# Antibody substitutions against a Burkholderiales zinc-ribbon protein

A tryptophan in a loop, with its broad aromatic face, was the landmark of this site on a zinc-ribbon domain containing protein from Burkholderiales. The binder was an antibody Fv, numbered here sequentially along each chain. All structures were modelled, and every effect on binding was predicted from those models rather than measured.

Target sequence: MSTLIDRTKWSDASRRSSGHYDAQATEYEGIRCQCRKCTRSFVFSAEEQKTTYEVEKRFVWYLPKYCKECIDGD

Starting Fv: VH: QVQLVQSGAEVKKPGSSVKVSCKASGYTFGEYMIHWVRQAPGQGLEWIGWIFPGFDDIEYNEKFKGKATITADESTNTAYMELSSLRSEDTAVYYCARYDFTSYSMYWGQGTLVTVSS VL: DIQMTQSPSTLSASVGDRVTITCRSSQSIRHSNIISLLEWYQQKPGKAPKLLIYKISNLQSGVPARFSGSGSGTEFTLTISSLQPDDFATYYCFQLGPRQSTFGQGTKVEVK

Here is the predicted structure of the unmutated complex.
Amino acid sequence: MSTLIDRTKWSDASRRSSGHYDAQATEYEGIRCQCRKCTRSFVFSAEEQKTTYEVEKRFVWYLPKYCKECIDGD
Amino acid sequence: QVQLVQSGAEVKKPGSSVKVSCKASGYTFGEYMIHWVRQAPGQGLEWIGWIFPGFDDIEYNEKFKGKATITADESTNTAYMELSSLRSEDTAVYYCARYDFTSYSMYWGQGTLVTVSS
Amino acid sequence: DIQMTQSPSTLSASVGDRVTITCRSSQSIRHSNIISLLEWYQQKPGKAPKLLIYKISNLQSGVPARFSGSGSGTEFTLTISSLQPDDFATYYCFQLGPRQSTFGQGTKVEVK
Repeated sequence: MSTLIDRTKWSDASRRSSGHYDAQATEYEGIRCQCRKCTRSFVFSAEEQKTTYEVEKRFVWYLPKYCKECIDGD
Repeated sequence: QVQLVQSGAEVKKPGSSVKVSCKASGYTFGEYMIHWVRQAPGQGLEWIGWIFPGFDDIEYNEKFKGKATITADESTNTAYMELSSLRSEDTAVYYCARYDFTSYSMYWGQGTLVTVSS
Repeated sequence: DIQMTQSPSTLSASVGDRVTITCRSSQSIRHSNIISLLEWYQQKPGKAPKLLIYKISNLQSGVPARFSGSGSGTEFTLTISSLQPDDFATYYCFQLGPRQSTFGQGTKVEVK
């Protein structure tokens, strides 16, 4: 499944910040993260990034802090 | 024009807490990160953390987790940094700084001296 | 966490000297499509830090052209091509990232 970047759907802050995300990138690609609770590696998927940056309008430096199994309300 | 005005100098006893304020003006407060940085006398710069008010996101230097609490009040355009369980080693000048995504620059407050002494 | 190691800690120099300060990161400032920023600051006693260089090599407005920055990956340098009296100060590299940010330990440039 293609996850093309649509920069016109980024938040205003993200669109102004050309140096925070690779300006040459045309597609999202998975980002390896480390869970702050269990310390295991997990992937912030291209599909999750598209939702996060284009729909939820999070800043393009946002990375999830916890894997799915460790997400909690504490 | 961008301004960050910090609260005045504080003298505190060991074991107490302090809350430093940073009032911002001249820009849309929630759109930019506010960083907190300290510098003990004769020492280097030490990053404490940042808050991104408009995105409800906060990040801390691991050294300061459980010690520092960073908050922001968008209704007053003010960021706060609170230190608990103060020790003499916490004596430092504390700065707030606004990161500007467009110019890639920091705009620094004037600094707040916190002195912890018996 | 990215750690920044700055060298040397102290540098004695004369007016006219070429000065080079190095900063090394514990890992690349690039993480997939996400990029941390690398900056250089000058600080004089009793004052807040002053930005010199942003995004590794871009000179901040009002900063003299004798200052330059370079580097990539994990190694970055600040160069002063011909040291002037106003340049005796302490210099810091700063990695500004999506998670934690980190200052180098600082380099004091002092009169020989």

Each design was built on, and compared with, the best one so far, called the template.

## Heavy-chain Met33Pro and Thr102Val

Met33Pro in CDR-H1 with Thr102Val in CDR-H3 was predicted to be neutral. Proline gave up methionine's packing on target Trp61, while valine packed against target Arg16, which threonine had only grazed. The loss and gain may have cancelled. The starting Fv remained the template.

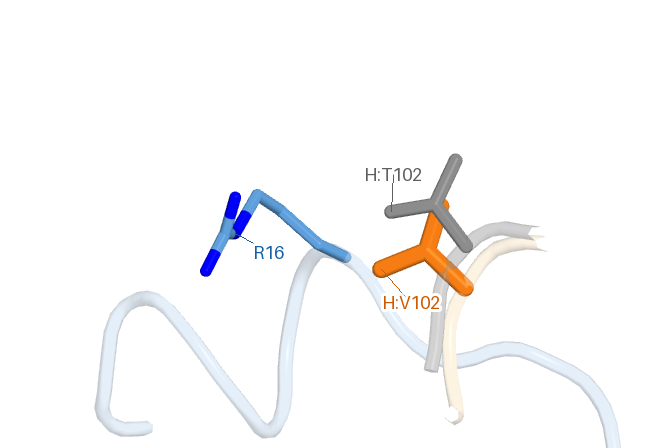
Heavy-chain Thr102Val beside target Arg16, with the old side chain gray, the new one orange and the target blue. Throughout, dashed lines are the polar contacts of just the one model drawn; only those that persist from model to model count as bonds in the text.

## Heavy-chain Phe55Leu and light-chain Ile35Leu

Pairing Phe55Leu in CDR-H2 with Ile35Leu in CDR-L1 was predicted to be deleterious. Phe55 had covered target Ala13, Arg58 and Phe59 and hydrogen-bonded to Arg58 through the backbone. The smaller leucine touched only Phe59. Light-chain Leu35 kept its backbone bonds and added packing on target His20, Tyr21 and Asp22, apparently without compensating. Neither was kept.

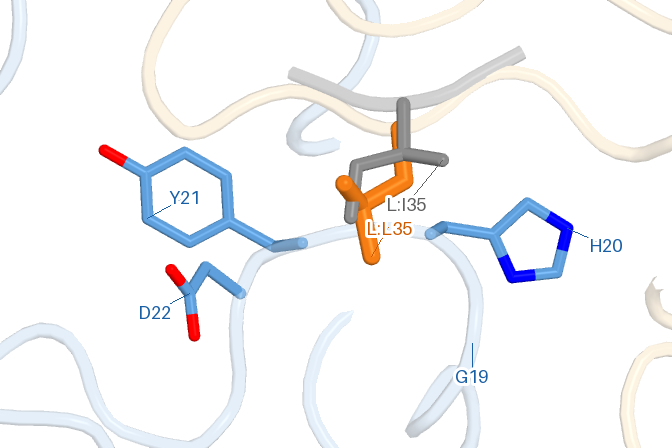
Light-chain Ile35Leu with target Gly19, His20, Tyr21 and Asp22.

## Heavy-chain Tyr99Phe and light-chain Leu37Tyr

Tyr99Phe in CDR-H3 and Leu37Tyr in CDR-L1 were together predicted to be deleterious. Without its hydroxyl, heavy-chain residue 99 lost both its hydrogen bond and its packing with target His20. Light-chain Tyr37 hydrogen-bonded to His20 and the target Gly19 backbone, but lost leucine's contact with Trp61. The new polar bonds seemed a poor exchange, and the template stood.

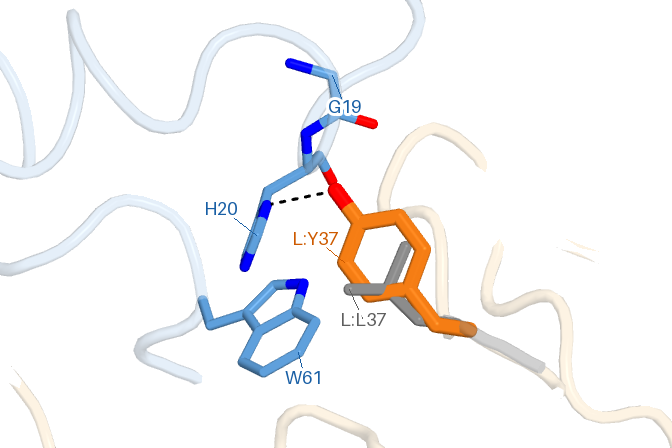
Light-chain Leu37Tyr with target Gly19, His20 and Trp61.

## Heavy-chain Glu59Asp and light-chain His31Tyr

The design carrying Glu59Asp in CDR-H2 and His31Tyr in CDR-L1 was predicted to be neutral. The shorter acid still formed a salt bridge with target Arg36. Tyrosine traded histidine's hydrogen bond to the target Arg32 backbone for packing on target Ile31 and Leu63, perhaps an even swap. Neither was carried forward.

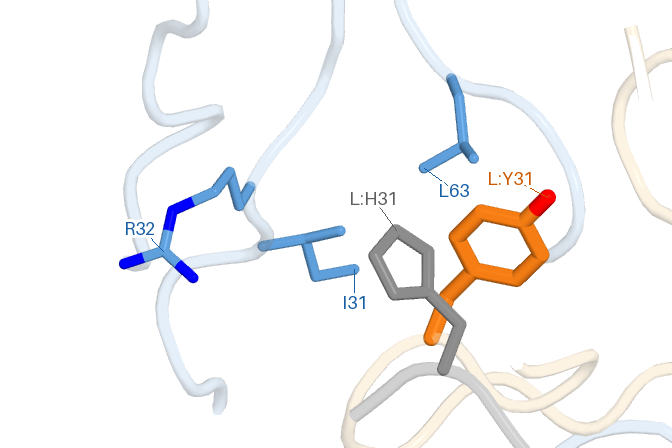
Light-chain His31Tyr with target Ile31, Arg32 and Leu63.

## Heavy-chain Thr102Val and light-chain Leu96Asn

Thr102Val, now with Leu96Asn in CDR-L3, was predicted to be beneficial. Valine, with a methyl in place of threonine's hydroxyl, packed on target Arg16 and Ser17. Asn96 made lighter contact with target Trp61 than leucine had, but heavy-chain Trp50 now packed there. Valine had not been tried alone, so the credit belonged to the pair, which entered the template.

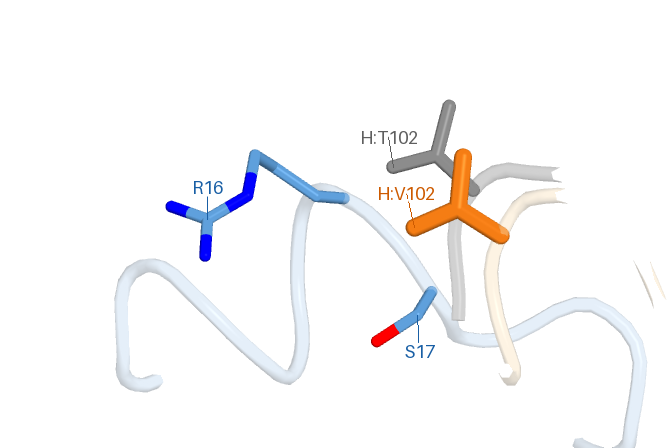
Heavy-chain Thr102Val with target Arg16 and Ser17.

## Light-chain His31Gln and Arg99Gln

Introducing His31Gln in CDR-L1 and Arg99Gln in CDR-L3 was predicted to be beneficial. In this template, His31 had only brushed target Ile31, and Arg99 had packed on target Leu63. Gln31 packed on target Ile31 and Arg32, Gln99 kept Leu63, and both hydrogen-bonded to the Arg32 backbone. Uncharged amides plausibly suited a strand flanked by basic side chains. Both were retained.

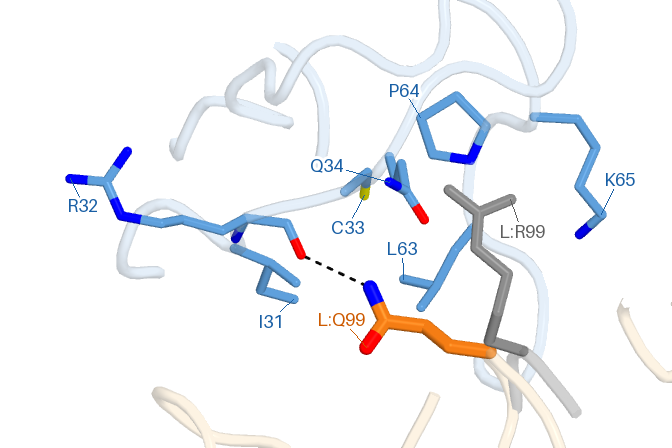
Light-chain Arg99Gln with nearby target residues, including Arg32, Leu63 and Lys65.

## Heavy-chain Phe101Pro and light-chain Gln99Arg

Phe101Pro in CDR-H3, combined with the reversion Gln99Arg, was predicted to be deleterious. Phe101 had spanned target Ser17, Phe59 and Trp61, whereas proline reached only Phe59. Arg99 exchanged the bond to the target Arg32 backbone for bonds to the Leu63 and Pro64 backbone, and brought positive charge near target Arg36. Lost packing, repulsion or both could have been responsible. The template was unchanged.

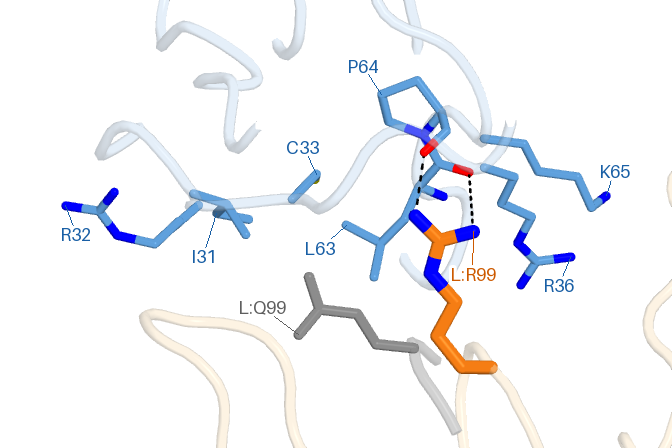
Light-chain Gln99Arg with nearby target residues, including Arg32, Arg36, Leu63 and Pro64.

## Light-chain Ser32Thr and Asn33Met

The neighbouring CDR-L1 substitutions Ser32Thr and Asn33Met were predicted to be deleterious. Threonine kept serine's packing on target Ile31 but lost its hydrogen bonds to the target Glu29 and Gly30 backbone. Methionine packed more widely than asparagine, yet could not reproduce its bonds to target Tyr21 and the Glu27 backbone. This loop appeared to need precisely placed polar groups, and both were dropped.

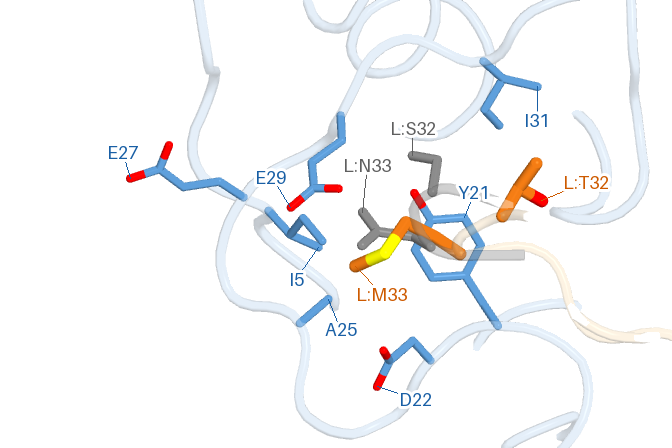
Light-chain Ser32Thr and Asn33Met with nearby target residues, including Tyr21, Glu27, Glu29 and Ile31.

## Heavy-chain Asp57Thr and light-chain Lys55Tyr

Asp57Thr in CDR-H2 with Lys55Tyr in CDR-L2 was predicted to be deleterious. Aspartate had formed a salt bridge with target Lys65, while the uncharged threonine merely skimmed target Arg58. Tyrosine lay against target Gly19 as lysine had, leaving the missing charge as the likelier cause. Neither was adopted.

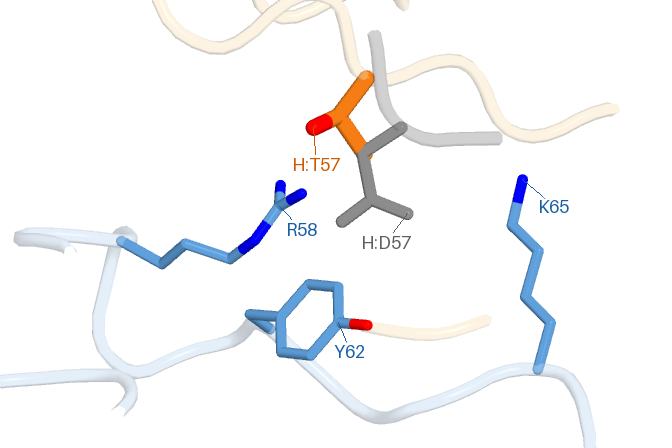
Heavy-chain Asp57Thr with target Arg58, Tyr62 and Lys65.

## Heavy-chain Ile58Asp and light-chain Ser36Asn

Combining Ile58Asp in CDR-H2 with Ser36Asn in CDR-L1 was predicted to be beneficial. Aspartate preserved isoleucine's backbone hydrogen bond to target Arg36 and added a salt bridge to it. Light-chain residue 36 had no lasting target contact before or after. The added acid was the more obvious explanation, although it was not tested alone. Both joined the template.

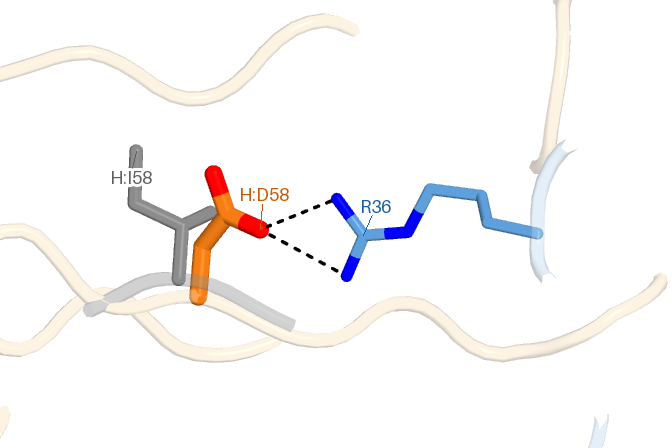
Heavy-chain Ile58Asp with target Arg36.

## Light-chain Ile34Gln and Gln99Asp

Ile34Gln in CDR-L1 and Gln99Asp in CDR-L3 were jointly predicted to be deleterious. Ile34 had packed on target His20, Tyr21 and Ile31. Gln34 left His20 but reached target Trp61 and Leu63, and hydrogen-bonded to Tyr53 and the backbone from Val60 to Tyr62. The shorter Asp99 lost the bond to target Arg32 and most contact with Leu63, while heavy-chain Trp50 and Phe101 came off Trp61. Those losses, or the cost of burying an amide, may have outweighed the new bonds. Both were discarded.

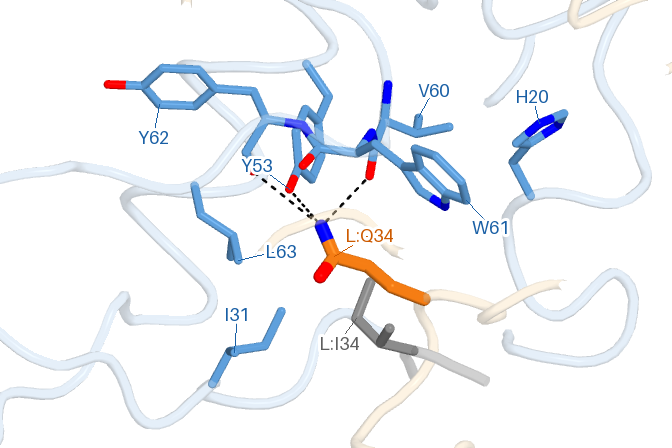
Light-chain Ile34Gln with nearby target residues, including His20, Ile31, Tyr53 and Trp61.

## Light-chain Ser32Tyr and Leu37Phe

Ser32Tyr with Leu37Phe, both in CDR-L1, was predicted to be strongly deleterious. Tyr32 still touched target Ile31 but lost serine's bonds to the Glu29 and Gly30 backbone, and neighbouring light-chain Gln31 lost its contacts. Phe37 packed on target Gly19 and His20 and, like tyrosine earlier, gave up Trp61. The rings were probably too bulky for these positions, and the template stood.

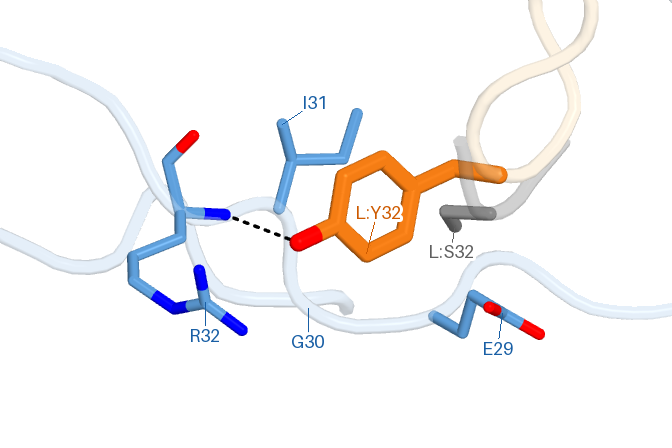
Light-chain Ser32Tyr with target Glu29, Gly30, Ile31 and Arg32.

## Light-chain Arg30Glu and Gly97Arg

Making Arg30Glu in CDR-L1 and Gly97Arg in CDR-L3 was predicted to be strongly deleterious. The charge reversal removed a salt bridge with target Asp22, and light-chain Ser32 also lost its contacts, suggesting a loosened loop. Arg97, like glycine, hardly met target Trp61, so its contacts did not reveal its part. Neither was kept.

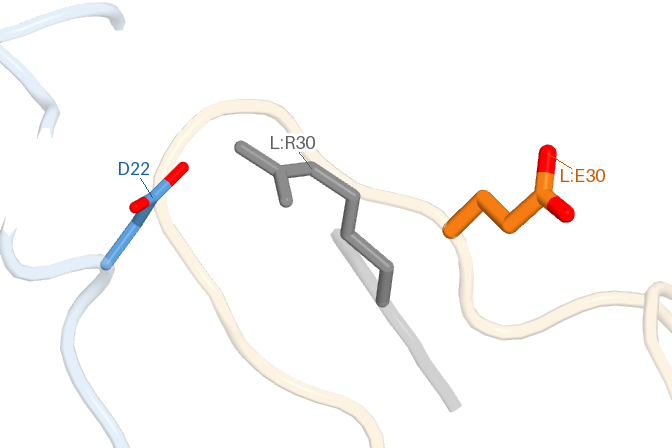
Light-chain Arg30Glu with target Asp22.

## Light-chain Asn33Asp and Ile35Val

The CDR-L1 pair Asn33Asp and Ile35Val was predicted to be strongly deleterious. Aspartate lost asparagine's hydrogen bonds to target Tyr21 and Glu27 and placed a negative charge near target Glu29. Valine kept the backbone bond to target His20, packing on His20 and Tyr21 instead of Asp22. The Fv shifted on the target, possibly through repulsion, and heavy-chain Asp58 lost target Arg36. The template was retained.

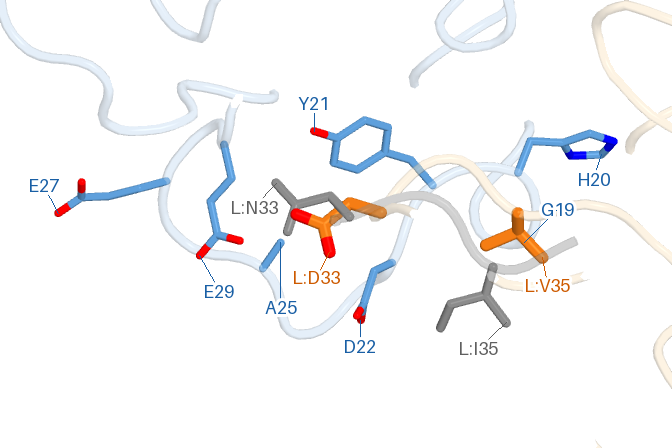
Light-chain Asn33Asp and Ile35Val with nearby target residues, including His20, Tyr21, Asp22 and Glu29.

## Heavy-chain Phe52Trp and Phe55Gln

Phe52Trp and Phe55Gln, both in CDR-H2, were predicted to be neutral together. Tryptophan packed on target Phe59 as phenylalanine had. Gln55 lost its packing there but kept the backbone bond to target Arg58, so one large ring may have sufficed. Neither was carried forward.

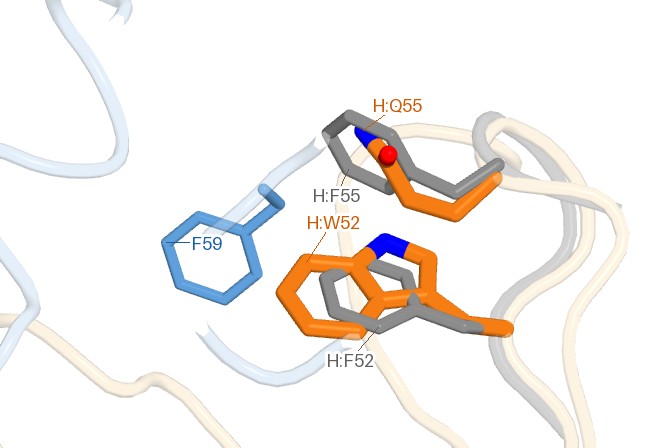
Heavy-chain Phe52Trp and Phe55Gln with target Phe59.

## The resulting Fv

The best design carried heavy-chain Ile58Asp and Thr102Val with light-chain His31Gln, Ser36Asn, Leu96Asn and Arg99Gln. Together these were predicted to be strongly beneficial relative to the start, and the interface was modelled with confidence.

Final Fv: VH: QVQLVQSGAEVKKPGSSVKVSCKASGYTFGEYMIHWVRQAPGQGLEWIGWIFPGFDDDEYNEKFKGKATITADESTNTAYMELSSLRSEDTAVYYCARYDFVSYSMYWGQGTLVTVSS VL: DIQMTQSPSTLSASVGDRVTITCRSSQSIRQSNIINLLEWYQQKPGKAPKLLIYKISNLQSGVPARFSGSGSGTEFTLTISSLQPDDFATYYCFQNGPQQSTFGQGTKVEVK

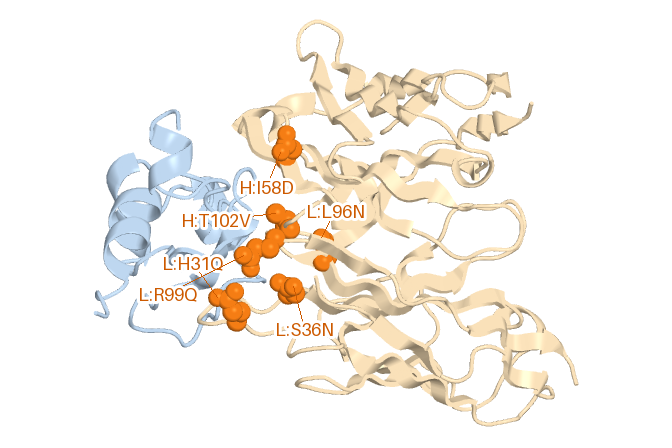
The final complex, with the target pale blue, the Fv pale orange and side chains differing from the start as orange spheres.

## What the predictions favored

The predictions favored nonpolar cover for target Phe59 and Trp61, supplied by heavy-chain Met33, Trp50, Phe52, Phe55 and Phe101 and light-chain Leu37 and Pro98. They also favored complementary charges: acids at heavy-chain 57 to 59 facing target Lys65 and Arg36, and light-chain Arg30 facing target Asp22.

On the light chain, small polar Ser32 and Asn33 suited target Tyr21 and the backbone from Glu27 to Gly30, hydrophobic Ile34 suited Tyr21 and Ile31, and glutamines at 31 and 99 suited the Arg32 backbone.

Because substitutions came in pairs, the warnings were inferences. The models argued against enlarging light-chain 32 or 37, shrinking heavy-chain Phe101, removing salt bridges, and placing like charges beside target Glu29 or Arg36.